Antibody Fv design against an OsmC family peroxiredoxin from Chitinophagaceae

The site on this OsmC family peroxiredoxin posed a problem of mixed chemistry. Its helices and adjoining loops set long, charged side chains among hydrophobic and aromatic ones. A binder had to cover the nonpolar surface while supplying partners for the polar groups that it shielded from water.

Target sequence: MKQLTVLLGKVDYQCRVTDGSHTWLIDEPSEKGGGDTAHDPIAALLSSLGSCSAITLRMYAERKGWPVEEIAVSVQWEQQEVEGQKVSRFTRDVTLTGPIDEAQRQRLQQIVQACPVSRILEGRSVIDTMIRNS

Starting Fv: VH: EVQLVESGGGLVQPGGSLRLSCAASGFTDKNPLSSWVRQAPGKGLEWVSVIFYNGRTRYADSVKGRFTISRHNSKNTLYLQMNSLRAEDTAVYYCARDDNVEEVWGQGTTVTVSS VL: DIVMTQSPSFLSASVGDRVTITCRASQGIRIIDLAWYQQKPGKAPKLLIYAAINLESGVPSRFSGSGSGTEFTLTISSLQPEDFATYYCQQMDINQPWTFGQGTKLEIK

Predicted structure:
Amino acid sequence: MKQLTVLLGKVDYQCRVTDGSHTWLIDEPSEKGGGDTAHDPIAALLSSLGSCSAITLRMYAERKGWPVEEIAVSVQWEQQEVEGQKVSRFTRDVTLTGPIDEAQRQRLQQIVQACPVSRILEGRSVIDTMIRNS
Amino acid sequence: EVQLVESGGGLVQPGGSLRLSCAASGFTDKNPLSSWVRQAPGKGLEWVSVIFYNGRTRYADSVKGRFTISRHNSKNTLYLQMNSLRAEDTAVYYCARDDNVEEVWGQGTTVTVSS
Amino acid sequence: DIVMTQSPSFLSASVGDRVTITCRASQGIRIIDLAWYQQKPGKAPKLLIYAAINLESGVPSRFSGSGSGTEFTLTISSLQPEDFATYYCQQMDINQPWTFGQGTKLEIK
């Protein structure tokens, strides 16, 4: 079970996020009334997909002993309408450096699909909500 | 054609030693991920040992301290040195090795530890 | 050590049936560290599924894998006579001893 806490205090849209060990910020850009002190919520979502992808590829390559050096992941998101339905389309473009061959690259193409975040985004989700006043 | 052939099995008394060999032919990689897996008669698969590309090794608890995995890259051969053998080590021993992205297995060699 | 427990240990099914085999890990494992193997009597194991969800080359599309964390599933969508075998899951965490599940023997009625 993954758990974290988000606190939006009295500072416009700036959120403090913690998992108990690490603290970071989420904000909004100035043109949307934010402080521009950190990435916005959508950028955080994309960074989760991109970093999960890179880490998954690294872990597999390490076990196999494949000499992958750098892993760069470019991630885009857009909403599209397909047959009257809104669809979120994520594009993941991965660049690998290091002396790997085409067969290894093709295996890594399949491995990136095992990234946990991509599995979640491609699956069905349920969000349960409770609002309390204290 | 890529092939793995195990050898060195046989009958040995408890406390004895054997060295298994796994000769590879048709492989292109020098330091592939390689492992030994055994199967006692009528039982399931049991992982025994692995050697990684960088020479790092790992062993099952049941064989740690008694077995040593090694390889000779110029001879394309994987070894399993088995010391202080026990009756429970009786099994068919398979070697497995990567051929780039594909996993290749040998036919197995039988080790019988009996008085 | 990470203990892999398969269920059921034995399964009898008819040709055309959908078959599901479950593998539970004693602690969470990464999807990339989970594999499924098929073994027929007198033969070496054959890799079916790598990284929990990916079909190995040459494996029929009726096989599929799913799961994450501590629970993984192998599914055969329409059982064929040649699928009579014993099936094993394996975890391959680079930082721990590797372990197989105890196996699931599949017999065809």

All structures and effects on binding were inferred by computer prediction rather than measured. Residues were numbered sequentially along each chain, without an antibody numbering scheme, and binder residues are marked VH or VL. Each variant was made from, and compared with, the best design up to that point, called the parent sequence.

Benchmarked against the starting design, the VL p.Ile32Thr variant ranked about equally for predicted binding. In CDR-L1, isoleucine lay against target Met59 and Tyr60 and made a backbone hydrogen bond with target Arg63. The smaller threonine lost Met59 but kept the rest, suggesting that this contact was dispensable. The parent sequence was retained.

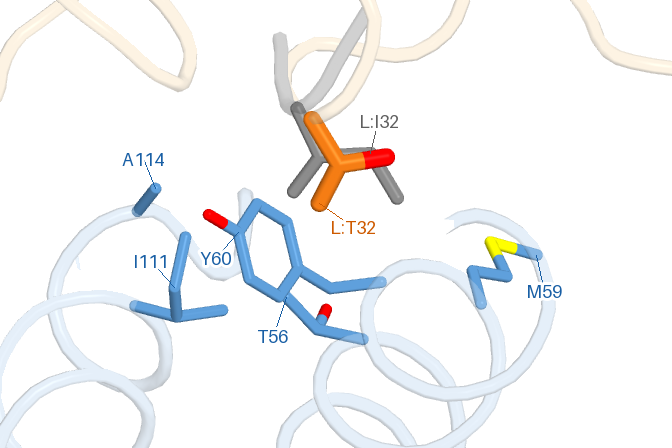
VL p.Ile32Thr near target Met59, Tyr60 and Ile111, with the old side chain in gray, the new one in orange and target residues in blue. Throughout, dashed lines are the polar contacts of just the one model drawn; some don't hold up in repeat predictions, and the text doesn't count them.

Together, VH p.Val101Gly and VL p.Ile32Met made the Fv a far looser binder than the parent sequence in the prediction. VH Val101, in CDR-H3, had nestled against target Trp66, Ala103, Gln104 and Arg107, with a backbone hydrogen bond to Arg107. The variant could not be placed reliably on the target, so its contacts were unknown. Glycine would remove the valine's packing and loosen the loop, while the longer methionine might fit poorly beside target Met59 and Tyr60. Neither substitution was tested alone, and both were discarded.

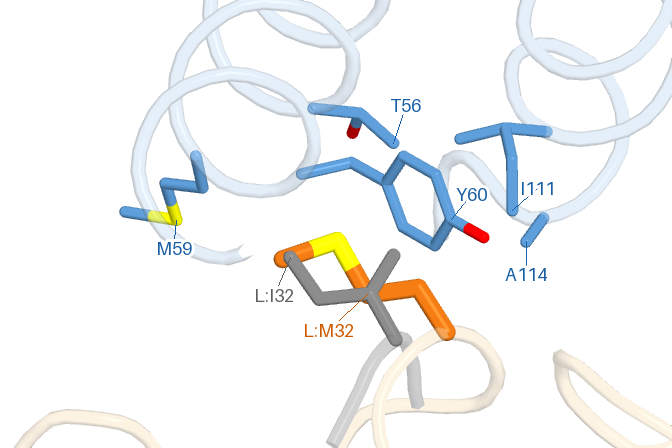
VL p.Ile32Met with target Thr56, Met59, Tyr60, Ile111 and Ala114.

According to the prediction, the VL p.Ile94Arg variant bound the target better than the parent sequence. Isoleucine at this CDR-L3 position had rested against target Arg63, whereas arginine formed a salt bridge with neighboring target Glu62. A polar side chain plausibly suited this charged stretch of helix better than a hydrophobic one, although the comparison did not show that the salt bridge itself was responsible. This variant became the parent sequence.

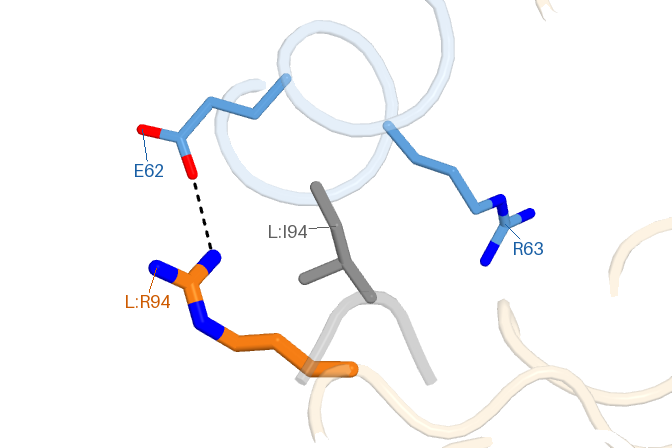
VL p.Ile94Arg with target Glu62 and Arg63.

With VH p.Asn100Met, the modelled complex seemed more loosely bound than that of the parent sequence. The CDR-H3 asparagine had hydrogen-bonded to target Asp101 and Gln104 while lying against the latter. Methionine only grazed those residues and target Trp66. Lacking an amide, it apparently gave up polar pairing without gaining useful packing, and asparagine was kept.

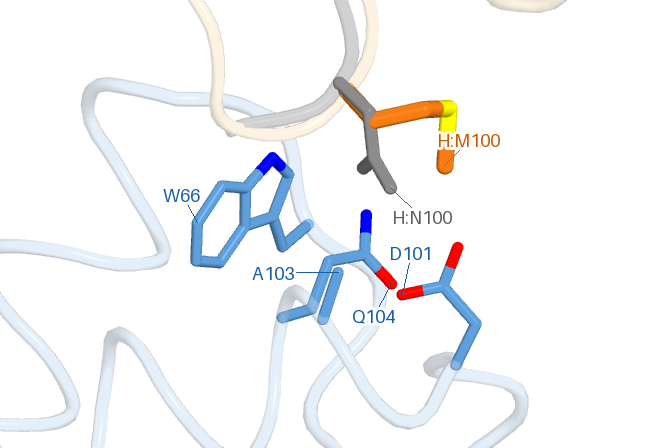
VH p.Asn100Met with target Trp66, Asp101, Ala103 and Gln104.

The computation for VH p.Leu33Ser indicated weaker binding than for the parent sequence. Leucine, in CDR-H1, had made only glancing contact with target Arg63 and Lys64. Serine added a hydrogen bond to the backbone of target Arg63, but VL Trp98 lost its contact with that arginine, and VL Ile53 lost target Gln113. The leucine's bulk may have supported the surrounding interface in a way that the new bond could not replace. Serine was not adopted.

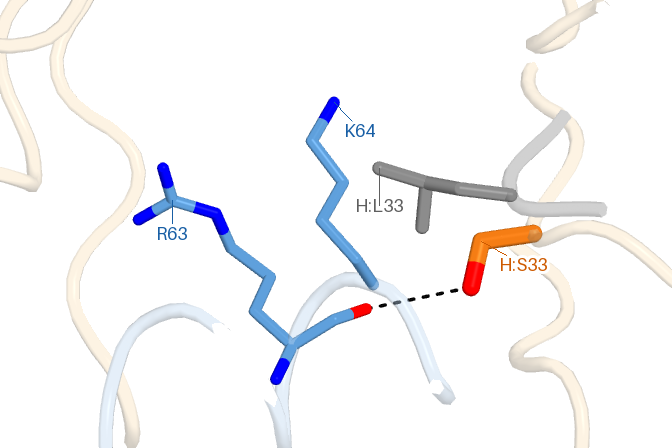
VH p.Leu33Ser with target Arg63 and Lys64.

In the VL p.Met92Thr variant, predicted recognition of the target was poorer than in the parent sequence. Methionine in CDR-L3 had lain against target Arg63. Threonine kept that contact and added a hydrogen bond, and VH Leu33 also came to rest on the arginine, so the contacts did not explain the decline. A long, flexible side chain may simply have fitted the arginine more closely than a short, branched one. Methionine stayed.

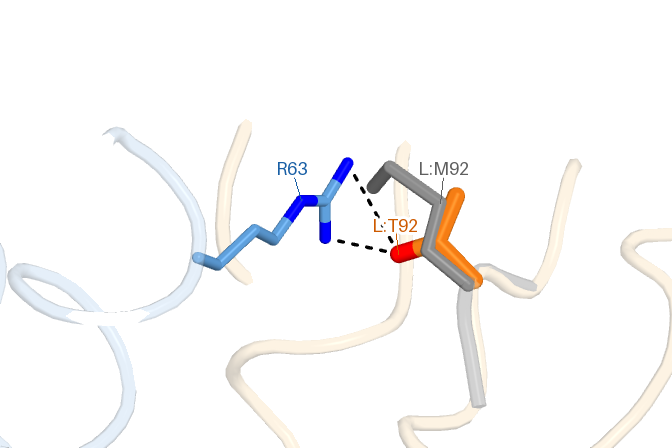
VL p.Met92Thr with target Arg63.

Set against the parent sequence, the VH p.Asp98Pro variant ranked far lower for predicted binding. The aspartate in CDR-H3 had formed a salt bridge with target Lys64, and the variant yielded no dependable binding geometry. Proline removes the negative charge and also constrains the backbone, so lost pairing, a distorted loop or both could have been responsible. It was not carried forward.

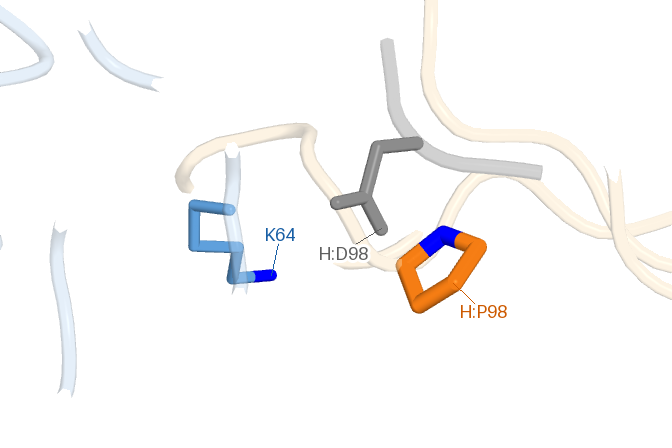
VH p.Asp98Pro with target Lys64.

VH p.Glu102Lys likely left the Fv neither a tighter nor a looser binder than the parent sequence, by the prediction. Neither side chain at this CDR-H3 position held a consistent contact with the target, which probably explained why even a charge reversal was tolerated. The parent sequence stood.

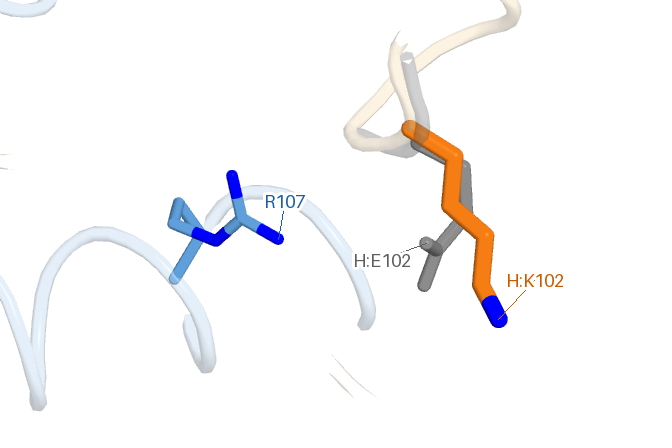
VH p.Glu102Lys with target Arg107.

As modelled, the VL p.Asp33His variant bound the target far worse than the parent sequence. The CDR-L1 aspartate had paired with target Arg63 in a salt bridge, and with histidine the position of the Fv on the target became uncertain. A bulkier, mostly neutral ring would be a poor replacement for a carboxylate beside an arginine that the binder closely surrounded. Aspartate was retained.

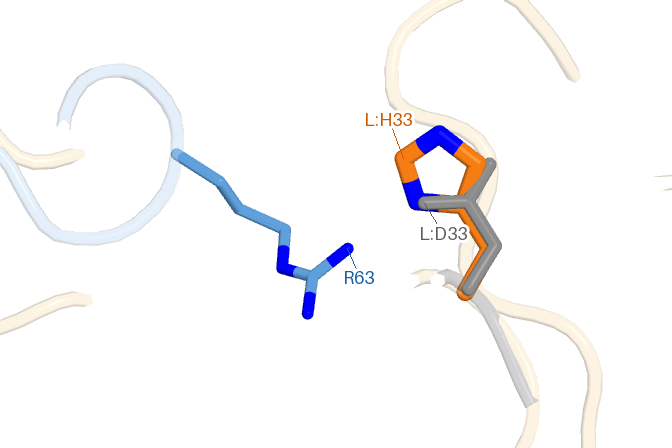
VL p.Asp33His with target Arg63, shown with the variant superimposed on the pose of the parent sequence.

With VL p.Tyr50Trp, the predicted complex seemed about as tightly bound as that of the parent sequence. This framework tyrosine had lain against target Arg107, Gln110 and Ile111, and the larger tryptophan also reached target Tyr60. Elsewhere, VH Glu102 gained a salt bridge with target Arg107 and VL Ile32 met target Ile111, while VL Ile53 and VL Asn54 lost target Gln113 and Gln110, respectively. The gains and losses may have cancelled, and tyrosine remained.

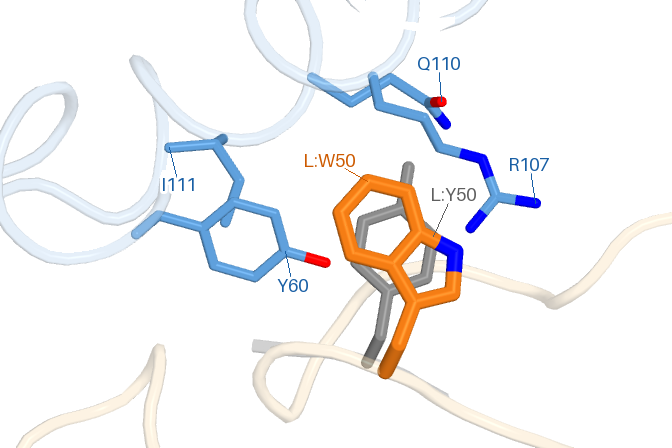
VL p.Tyr50Trp with target Tyr60, Arg107, Gln110 and Ile111.

For VL p.Arg94Ser, computed binding was essentially unaltered from the parent sequence. The salt bridge with target Glu62 disappeared, serine found no lasting contact, and VL Trp98 lost its contact with target Arg63. The salt bridge therefore seemed to be worth little, and the earlier gain at this position may have come mainly from replacing isoleucine with something polar. Arginine stayed in the parent sequence.

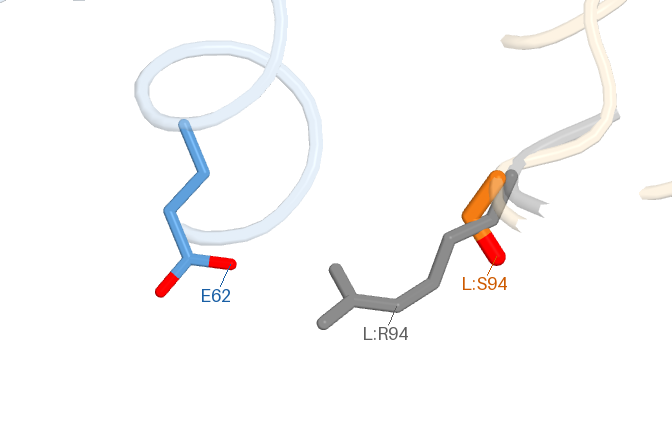
VL p.Arg94Ser with target Glu62.

In the VH p.Asn100Phe variant, modelled recognition of the target was poorer than in the parent sequence. Like methionine, phenylalanine lost the hydrogen bonds to target Asp101 and Gln104 and merely brushed those residues and target Trp66. Both results suggested that this position needed hydrogen-bonding ability more than hydrophobic bulk. Asparagine was again kept.

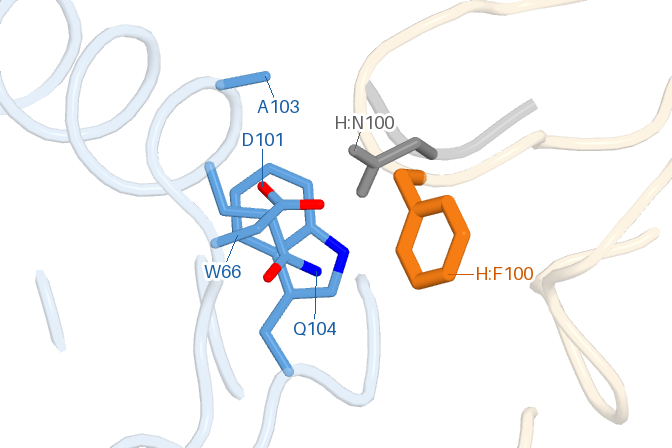
VH p.Asn100Phe with target Trp66, Asp101, Ala103 and Gln104.

Compared with the parent sequence, the variant combining VH p.Asp99His and VL p.Asn54Phe ranked higher for predicted binding. VH position 99, in CDR-H3, had no persistent target contact before or after. In CDR-L2, asparagine had touched target Gln110, and phenylalanine extended across Gln113 as well. VL Tyr50 exchanged packing against target Gln110 for a hydrogen bond, VL Ile32 gained target Thr56, and VL Ile53 lost target Gln113 and Ala114. An aromatic face can lie well against glutamine side chains, but histidine could have acted indirectly through charge or loop shape, so neither substitution could be credited alone. Both entered the parent sequence.

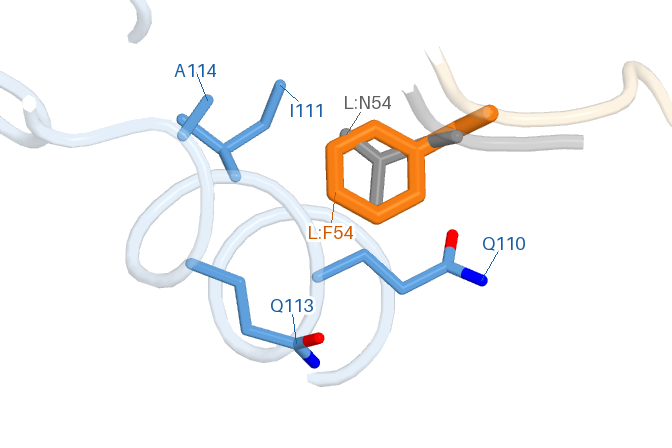
VL p.Asn54Phe with target Gln110, Ile111, Gln113 and Ala114.

VL p.Ile31Leu was predicted to make the Fv a tighter binder than the parent sequence. Both isomers at this CDR-L1 position contacted target Ala114 and Arg119. With leucine, VL Ile32 gained target Ile111 and VL Arg94 gained target Met59, while VL Ile53 lost target Arg119. Moving the side-chain branch away from the backbone may have let the loop settle more closely against the helices. The substitution was carried forward.

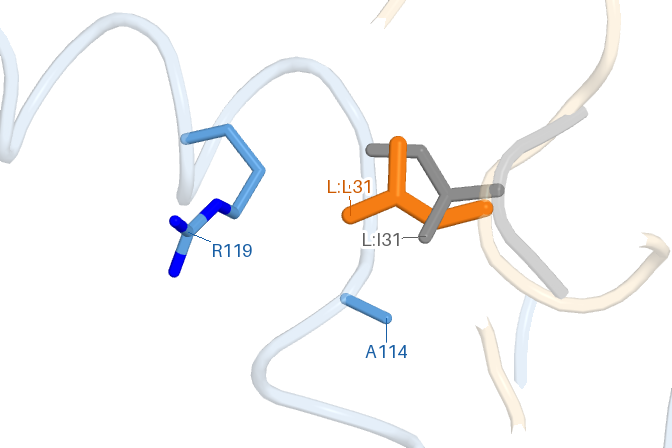
VL p.Ile31Leu with target Ala114 and Arg119.

That variant was the best design overall, carrying VH p.Asp99His and VL p.Ile31Leu, p.Asn54Phe and p.Ile94Arg. Its predicted binding was far better than that of the starting design, and its interface was modelled with confidence.

Final Fv: VH: EVQLVESGGGLVQPGGSLRLSCAASGFTDKNPLSSWVRQAPGKGLEWVSVIFYNGRTRYADSVKGRFTISRHNSKNTLYLQMNSLRAEDTAVYYCARDHNVEEVWGQGTTVTVSS VL: DIVMTQSPSFLSASVGDRVTITCRASQGIRLIDLAWYQQKPGKAPKLLIYAAIFLESGVPSRFSGSGSGTEFTLTISSLQPEDFATYYCQQMDRNQPWTFGQGTKLEIK

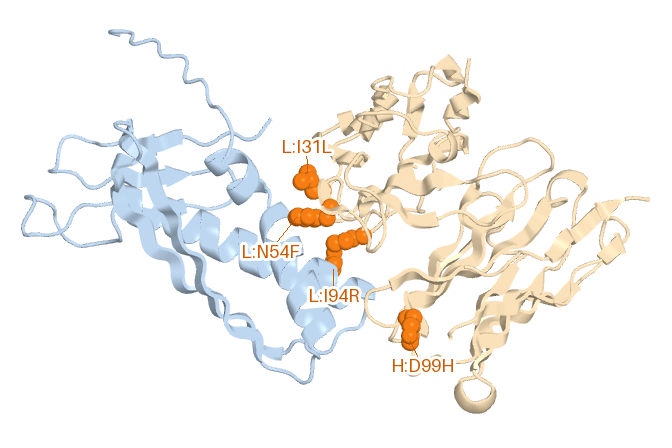
The whole final complex, with the target in pale blue, the binder in pale orange and the side chains that differ from the start as orange spheres.

The predictions favored a binder that met target Arg63 and Lys64 with aspartates at VL 33 and VH 98, and target Asp101 and Gln104 with a hydrogen-bonding asparagine at VH 100. Around these polar pairs, they favored nonpolar side chains: leucine at VL 31 against target Ala114 and Arg119, and methionine at VL 92 and leucine at VH 33 near target Arg63. Valine at VH 101 and phenylalanine at VL 54 also belonged to the preferred interface, though each was tested only alongside another substitution. Either tyrosine or tryptophan served at VL 50, either arginine or serine at VL 94, and either charge at VH 102. The choices to avoid, by these predictions, were histidine at VL 33, proline at VH 98, large hydrophobic residues at VH 100, glycine at VH 101 combined with methionine at VL 32, and small polar residues at VH 33 or VL 92, even when they added a hydrogen bond.